A leucine on a beta strand of the target, a HutD family protein from Micrococcaceae, lay between the heavy and light chains of the starting antibody Fv and was touched by both. Charged side chains bordered the site.

Target sequence: MPKPSGFKVVHPARLSRMRWANGGGATREIGIGFRDAPHTAGYAWRLSLAELTRAADFSLLPGIDRIFTLASPGPLTLSINGVQRTLELGQAVEFTGEAKVQVALLTAGPQLGLNLMTHRSISAGAVLTARRNGRLQLDPRAGVVAATVLAGRATLTGDRRLTDLATLILGSEVEELHAEDCLLAVTTIHSD

Starting antibody: VH: QVQLVQSGAEVKKPGASVKLSCKASGFNVKFSYISWVRQAPGQGLEWMGEIKIKDLKTNYAQKFQGRVTITADTSTSTAYMELSSLRSEDTAVYYCARARLIAPFVGNILKILVIRSWGQGTLVTVSS VL: DIQMTQSPSSLSASVGDKVTITCHASQGISEALAWYQQKPGKAPKPLIYAASNLQSGVPSRFSGGGSGADYTLTISSLQPEDFATYYCQQGLSRPYTFGQGTKVEIK

Predicted structure:
């Protein structure tokens, strides 16, 4: 009995835009994962696209580890516990959810960040970026849960096109992409 | 703030043993490896071995097999490295490092080692 | 064991120069390649992981590239604080060996 494809393609333009209370940005939720079936204690990982429009504080998220990857042309400067970090497209910073993080400098219109959140007691995550051409394989047995197109384009075998910060969320099967000058951010999760 | 704080400098005679400590704070140690790397004066870096904190499984470089023992106390988030039968050639700065395994983009390789942070180092001097 | 060979062993350059350091592995390492900066008397500082990913807090003038057995670290515009020794390390298989180092001196 064949199973349908376990993957999902998420296009940010079709996602609900949740504005921040402080007025400095908005968030689109890309995906969420659990170690077990959904339960009330929390998620193992959550992936979102943040839109930053002016200087503002990030929310404190006790018990959560975060990786912020710049998903728009840089530069973007963040202040993390008072230490400035300047990012270009595809570069990332890691910090705890208890850290005081704010946008220190915006020099142009909206900036976009790919935000990985992991529940510290359940899992650990990584985001790995690289520019690629040609065929790529993404293997969920290696812990890959998602791949986001930061620039360029990619297609799934068979026809489905990924551009404009689209994210492939993996199921249980290996997926193959054909990349065309594609800057790809790959999210991996390790849990027990 | 992520920190790895190592024990202080040691002076030892040949044939003795040394046990160094590495206390981790400010990050999730459960899914981490603690690696030990040494650097002799004026020389490069040499990977000695590691311990996976979750299950305490160890791996050692063949050069140190039989002389090195790496342990950890999960209740204190502290890793230890003991090197026995010391010789003058063991004079070095010994570093601990926090590492994780991540998935690569390429091929059928499931995981690769990534070191995120290093301790300050501990000088061990072995002299007669 | 996978042997890691860096080139050059040392170099001198002026502030503002583009500097490229290479690292050759004795076999393909599937981009399991890291770069570190070390200043005298200090612990190594992570710069690059997985061949091309910049570690947090590392200035954007640093970049990494390569594939297979051959990798590069590039400093696009050398600054006075970039005087240091640079090491590559393969992270594919144990023992996780390092290159011998490249000393960068500022003219």
């Amino acid at each position: 009995m064949p199973k349908p494809s376990g993957f999902k393609v998420v296009h940010p333009a079709r996602l609900s835009r949740m504005r921040w209370a402080n007025g400095g940005g908005a968030t689109r939720e890309i995906g969420i994962g659990f170690r077990d079936a959904p339960h009330t204690a929390g998620y193992a990982w959550r992936l979102s696209l943040a839109e930053l429009t002016r200087a503002a504080d990030f929310s404190l998220l006790p018990g959560i580890d975060r990786i912020f990857t710049l998903a728009s042309p840089g530069p973007l400067t963040l202040s993390i516990n008072g230490v400035q970090r300047t990012l270009e497209l595809g570069q990332a910073v890691e910090f705890t959810g208890e850290a005081k993080v704010q946008v220190a400098l915006l020099t142009a219109g909206p900036q976009l960040g790919l935000n990985l959140m992991t529940h510290r007691s359940i899992s650990a995550g990584a985001v790995l970026t690289a520019r690629r051409n040609g065929r790529l394989q993404l293997d969920p047995r290696a812990g890959v849960v998602a791949a986001t197109v930061l620039a360029g384009r990619a297609t799934l075998t068979g026809d489905r096109r990924l551009t404009d910060l689209a994210t492939l969320i993996l199921g249980s099967e290996v997926e193959e992409l054909h990349a065309e000058d594609c800057l790809l951010a790959v999210t991996t999760i390790h849990s027990d | 703030q992520v920190q790895l704080v190592q024990s202080g400098a040691e002076v030892k005679k040949p044939g003795a043993s040394v046990k160094l400590s590495c206390k981790a704070s400010g990050f999730n140690v459960k899914f981490s490896y603690i690696s030990w790397v040494r650097q002799a004066p004026g020389q490069g870096l040499e990977w000695m071995g590691e311990i996976k904190i979750k299950d305490l499984k160890t791996n050692y470089a063949q050069k140190f097999q039989g002389r090195v023992t790496i342990t950890a106390d999960t209740s204190t988030s502290t890793a230890y490295m003991e090197l026995s039968s010391l010789r003058s050639e063991d004079t070095a700065v010994y570093y601990c490092a926090r590492a994780r395994l991540i998935a690569p983009f390429v091929g059928n390789i499931l995981k690769i080692l990534v070191i995120r942070s290093w301790g300050q180092g501990t000088l061990v001097t072995v002299s007669s | 064991d996978i042997q890691m060979t860096q080139s050059p062993s040392s170099l001198s350059a002026s502030v503002g120069d583009k500097v490229t350091i290479t690292c050759h592995a004795s076999q393909g390492i599937s981009e399991a390649l890291a770069w570190y900066q070390q200043k005298p008397g200090k612990a190594p500082k992570p710069l690059i992981y997985a061949a091309s990913n910049l570690q947090s807090g590392v200035p954007s003038r640093f970049s990494g590239g390569g594939s297979g057995a051959d990798y590069t670290l590039t400093i696009s515009s050398l600054q006075p604080e970039d005087f240091a020794t640079y090491y590559c390390q393969q992270g594919l298989s144990r023992p996780y060996t390092f290159g011998q180092g490249t000393k960068v001196e500022i003219k």

That leucine was target L128. Numbering runs sequentially along each chain, not by an antibody convention. All structures and changes in binding described here were computed, and none was checked by measurement.

## Design 1: heavy F31M

Heavy F31, in CDR-H1, rested against target I122, S123, A124, S191 and D192. With F31M, the design was predicted to bind far worse than the start, and the mutation was dropped. The variant could not be placed reliably on the target. A flexible methionine probably could not replace a broad, rigid ring spanning two stretches of target chain.

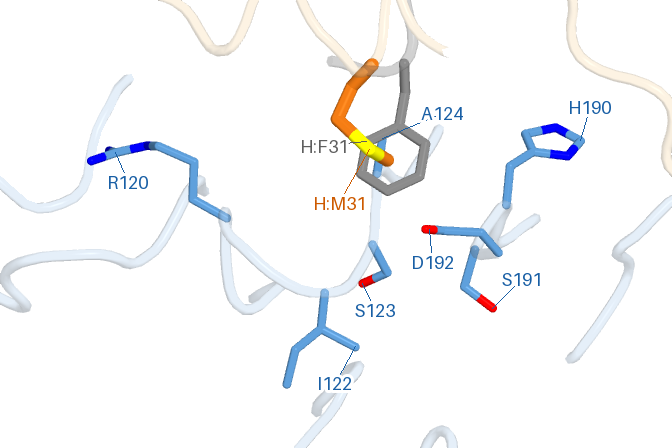
Heavy F31M laid onto the earlier pose near target I122, S123, A124, S191 and D192, with the old side chain gray, the new one orange and target residues blue. These views use one predicted model apiece and draw its polar contacts as dashes; only those that persist from model to model count as bonds in the text.

## Design 2: heavy L110M + light A50T

Heavy L110, in CDR-H3, leaned on target A142, while light A50, in CDR-L2, grazed target L128. The pair ranked worse and was discarded. Heavy M110 kept no lasting contact. Light T50 pressed against L128, but neighboring light Y49 lost its hydrogen bond to the target V127 backbone, and heavy F31 left target D192. The branched threonine may have crowded its neighbor, though either mutation could have been responsible.

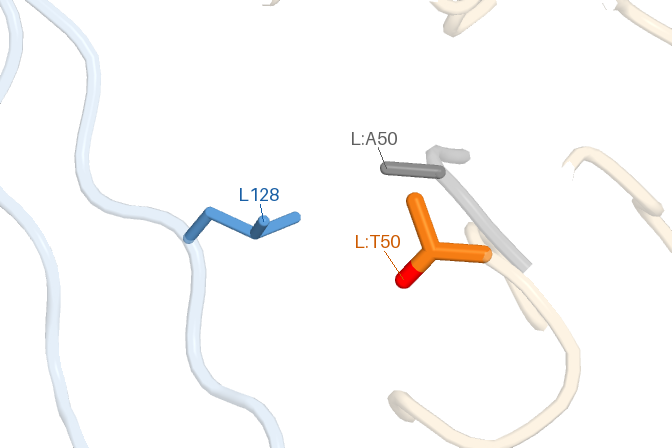
Light A50T beside target L128.

## Design 3: heavy K111T

Heavy K111, in CDR-H3, only brushed target H190. Computed binding stayed about level with K111T, so the start remained the best design so far. The threonine had no consistent partner, although contacts appeared elsewhere, including heavy P104 against target L128. The lysine seemed to contribute little in this setting.

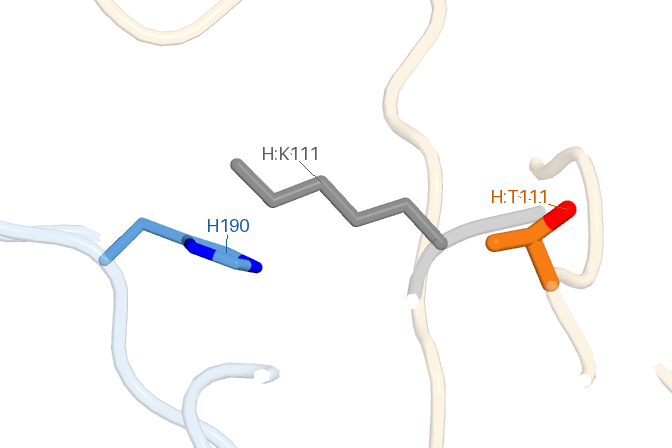
Heavy K111T near target H190.

## Design 4: heavy F105Y

Heavy F105, in CDR-H3, lay across target L128, A130, R132 and V186. F105Y was predicted to destabilize the complex severely and was not kept. No trustworthy pose emerged. Tyrosine adds only a hydroxyl, which may have been too bulky or too polar for this largely hydrophobic patch.

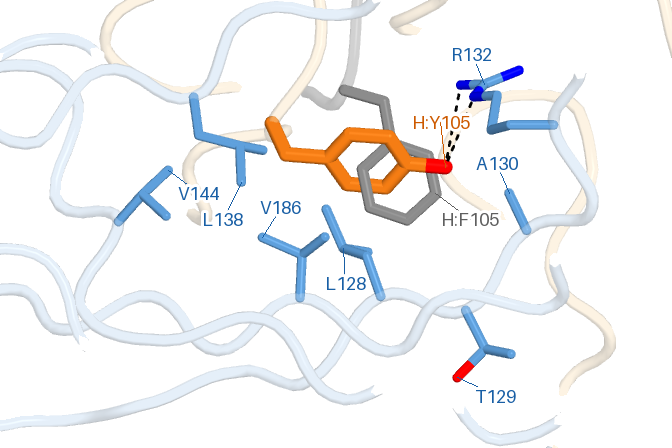
Heavy F105Y among target L128, A130, R132 and V186.

## Design 5: heavy R100M

Heavy R100, in CDR-H3, donated a hydrogen bond to the target G125 backbone. R100M ranked about the same and was not adopted. The methionine skimmed target A124, G125 and H190, and heavy A103 came away from target A142. Neither the charge nor the hydrogen bond appeared essential, at least with another long side chain in place.

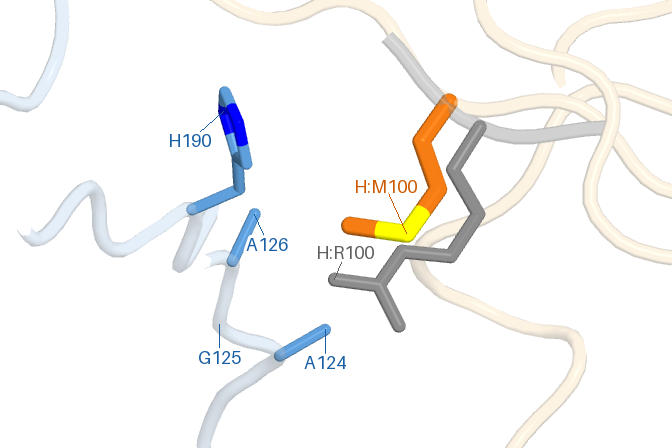
Heavy R100M near target A124, G125 and H190.

## Design 6: light N53R

Light N53, in CDR-L2, sat against target L128 and hydrogen-bonded to both the backbone and side chain of target T129. Computed binding fell steeply with N53R, and the asparagine stayed. The variant's position on the target was uncertain. A short amide can both donate and accept hydrogen bonds, an arrangement that a long, donor-only arginine probably could not reproduce.

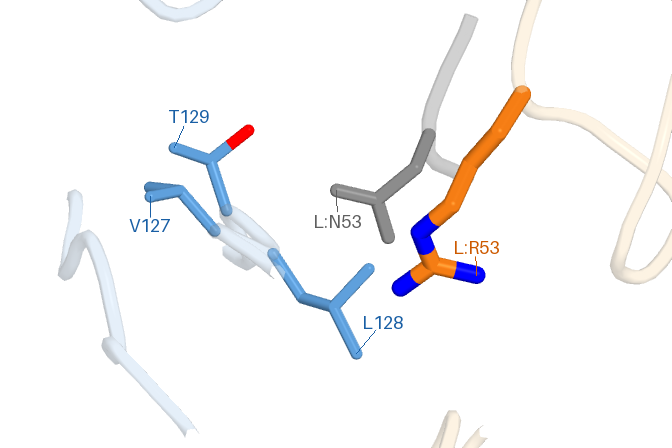
Light N53R beside target V127, L128 and T129.

## Design 7: heavy F105I + R116K

Heavy F105 covered the patch around target L128 and V186, and heavy R116, also in CDR-H3, formed a salt bridge with target E94. Together the mutations were predicted to bind better, giving a new best design so far. Heavy I105 retained the ring's partners and added target T129, heavy K116 preserved the salt bridge, and heavy I102 settled against L128. A compact, branched hydrophobe may have fitted the strand more closely, but neither mutation was tested alone.

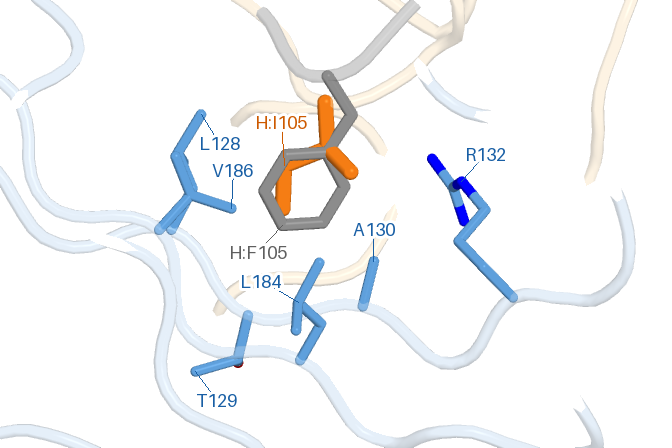
Heavy F105I among target L128, T129, A130, R132 and V186.

## Design 8: heavy L101H

Heavy L101, in CDR-H3, hydrogen-bonded to target H190 through its own backbone. L101H was predicted to stabilize the complex and was carried forward. The histidine itself hardly reached H190, but heavy K111 now hydrogen-bonded to that residue. Light N53 gained packing on target L128, while heavy I105 drew away from target R132. The benefit was probably indirect, through a shift in the loop.

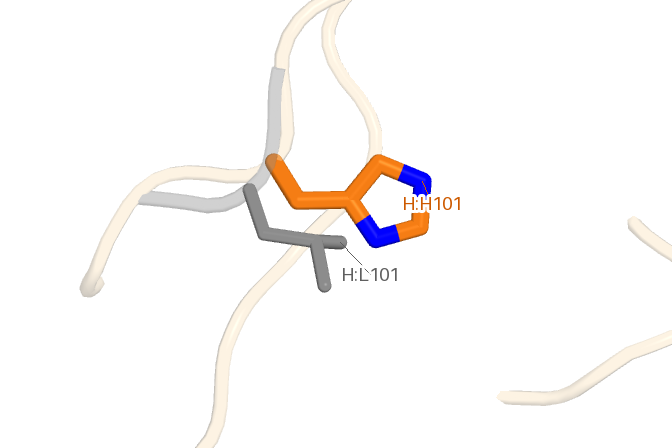
Heavy L101H, with no target residue close enough to be drawn.

## Design 9: light Q55R

Light Q55, in CDR-L2, had no persistent contact with the target. Q55R ranked worse than the best design so far and was set aside. The arginine found no partner either, and the interface lost the heavy K54 salt bridge to target D192, the heavy K111 bond to target H190 and light N53's packing on target L128. The added charge or bulk may have unsettled the loops from behind.

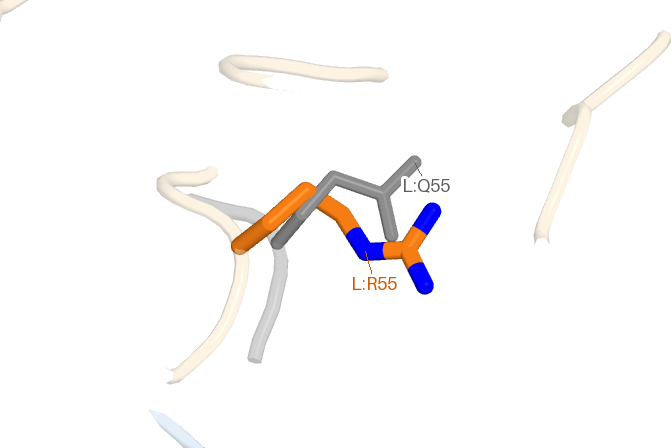
Light Q55R, with no target residue within drawing range.

## Design 10: heavy V106S

Heavy V106, in CDR-H3, made only glancing contact with target R132. Computed binding went up with V106S, which joined the best design so far. The serine lightly touched target Q137, and light S56 lost a hydrogen bond to the target E94 backbone. These contacts did not explain the gain, although a small polar residue may suit a mostly exposed position better than valine.

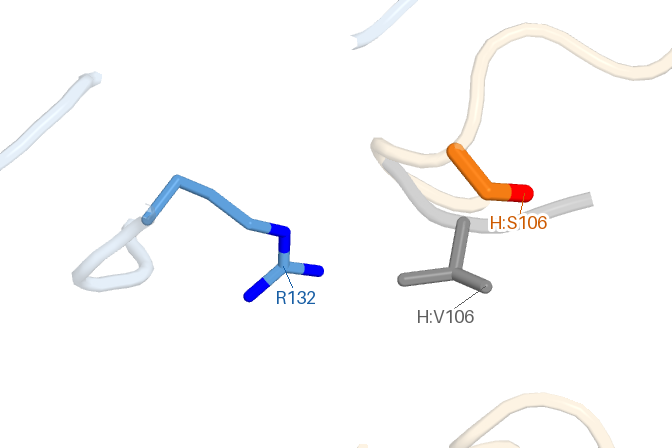
Heavy V106S near target R132.

## Design 11: heavy R100S + light S56F

Heavy R100 bonded to the target G125 backbone, and light S56, in CDR-L2, lay against target V93. The combination was predicted to bind much worse and was rejected. Heavy S100 fell out of steady contact. Light F56 covered V93 and reached target R85, but light L54 lost target Q91. Since methionine had been tolerated at heavy 100, the missing hydrogen bond alone seemed an unlikely cause. The serine's shortness, the ring's bulk or both may have mattered.

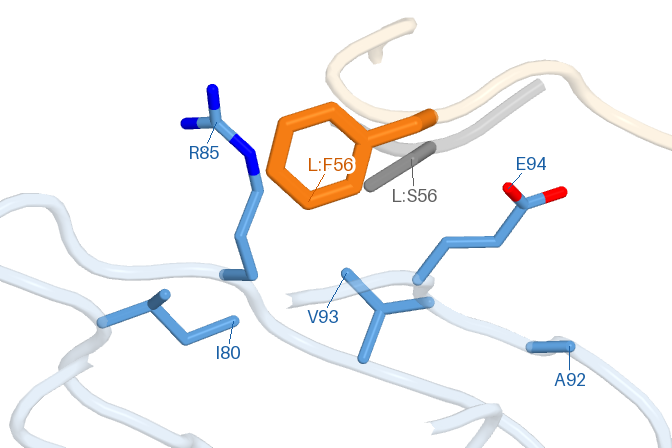
Light S56F near target R85, V93 and E94.

## Design 12: heavy I105Y

Heavy I105 nestled against target L128, T129, A130 and V186. I105Y ranked far worse, so the isoleucine remained. The tyrosine kept L128 and V186 and hydrogen-bonded to target R132, but gave up T129 and A130. Light N53 also lost a bond to T129, and light S56 left target V93. As in design 4, tyrosine seemed a poor fit, and its new hydrogen bond evidently did not repay the disruption.

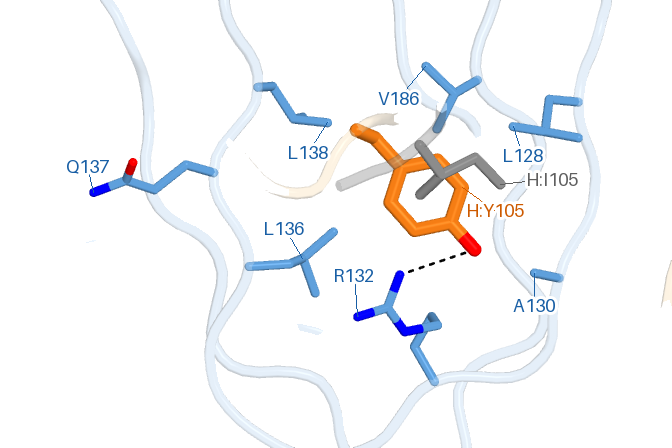
Heavy I105Y among target L128, A130, R132 and V186.

## Design 13: heavy I102A + G107N

Within CDR-H3, heavy I102 covered target A126 and L128, and heavy G107 shared a backbone-to-backbone hydrogen bond with target Q137. The pair was predicted to destabilize the complex greatly and was not retained. Heavy A102 reached only L128, while heavy N107 still bonded to the Q137 backbone. Heavy H101 and I105 gained backbone hydrogen bonds, but light N53 and L54 lost packing. Reduced hydrophobic cover and the loss of glycine's flexibility were both plausible causes.

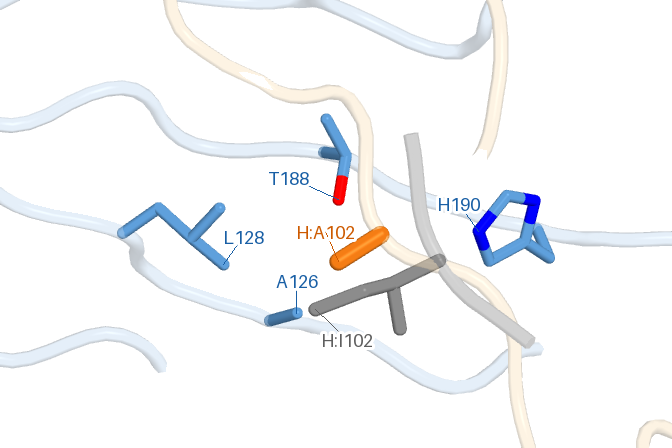
Heavy I102A beside target A126 and L128.

## Design 14: heavy G26L + I109V

Heavy G26, in CDR-H1, stood clear of the target, while heavy I109, in CDR-H3, rested on target R141. Computed binding was essentially unchanged, and neither mutation was kept. Neither new side chain held a contact. Heavy N28 lost its bond to the target R120 backbone, while heavy A103 and L110 gained packing on target T188 and A142, respectively. These small shifts may have canceled out.

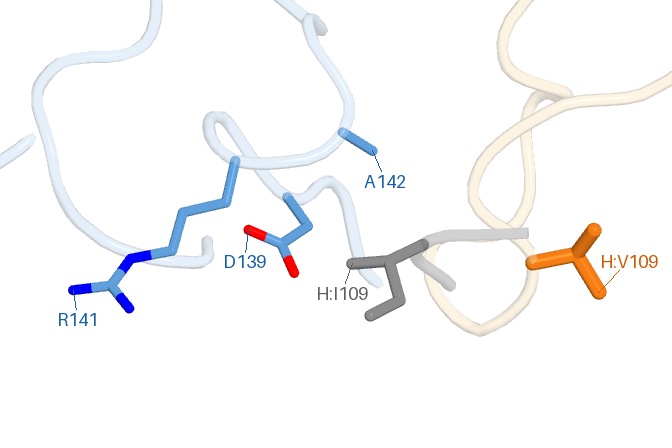
Heavy I109V near target D139, R141 and A142.

## What the predictions favor

The overall best was design 10, carrying heavy L101H + F105I + V106S + R116K. It was predicted to bind far better than the start, with a confidently modelled interface.

Final antibody: VH: QVQLVQSGAEVKKPGASVKLSCKASGFNVKFSYISWVRQAPGQGLEWMGEIKIKDLKTNYAQKFQGRVTITADTSTSTAYMELSSLRSEDTAVYYCARARHIAPISGNILKILVIKSWGQGTLVTVSS VL: DIQMTQSPSSLSASVGDKVTITCHASQGISEALAWYQQKPGKAPKPLIYAASNLQSGVPSRFSGGGSGADYTLTISSLQPEDFATYYCQQGLSRPYTFGQGTKVEIK

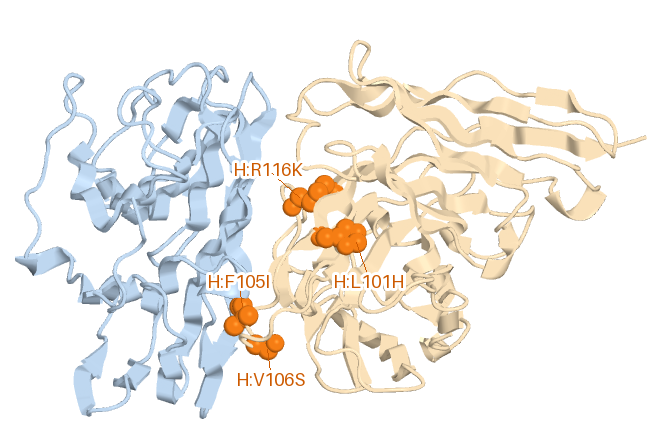
The final complex, with the target pale blue, the antibody pale orange and side chains that differ from the start as orange spheres.

The predictions favor hydrophobic cover around target L128, supplied by heavy I102 and I105 together with light Y49 and A50. They also favor an aromatic ring at heavy 31 and a short amide at light 53 to pair with target T129. Away from close packing, histidine at heavy 101 and serine at heavy 106 each improved computed binding.

At the rim, the final model matched charges: heavy K30 with target D192, heavy K116 with target E94, and light E31 with target R132. The individual value of these pairs was not tested.

The substitutions to avoid are tyrosine at heavy 105, methionine at heavy 31, and arginine at light 53 or 55. Shrinking heavy 100 or 102, replacing heavy L110 or G107, and enlarging light 50 or 56 deserve caution, although each fared poorly only as part of a pair. On this target, the predictions favor a snug hydrophobic center with its surrounding polar contacts intact, and an extra contact was no guarantee of a better design.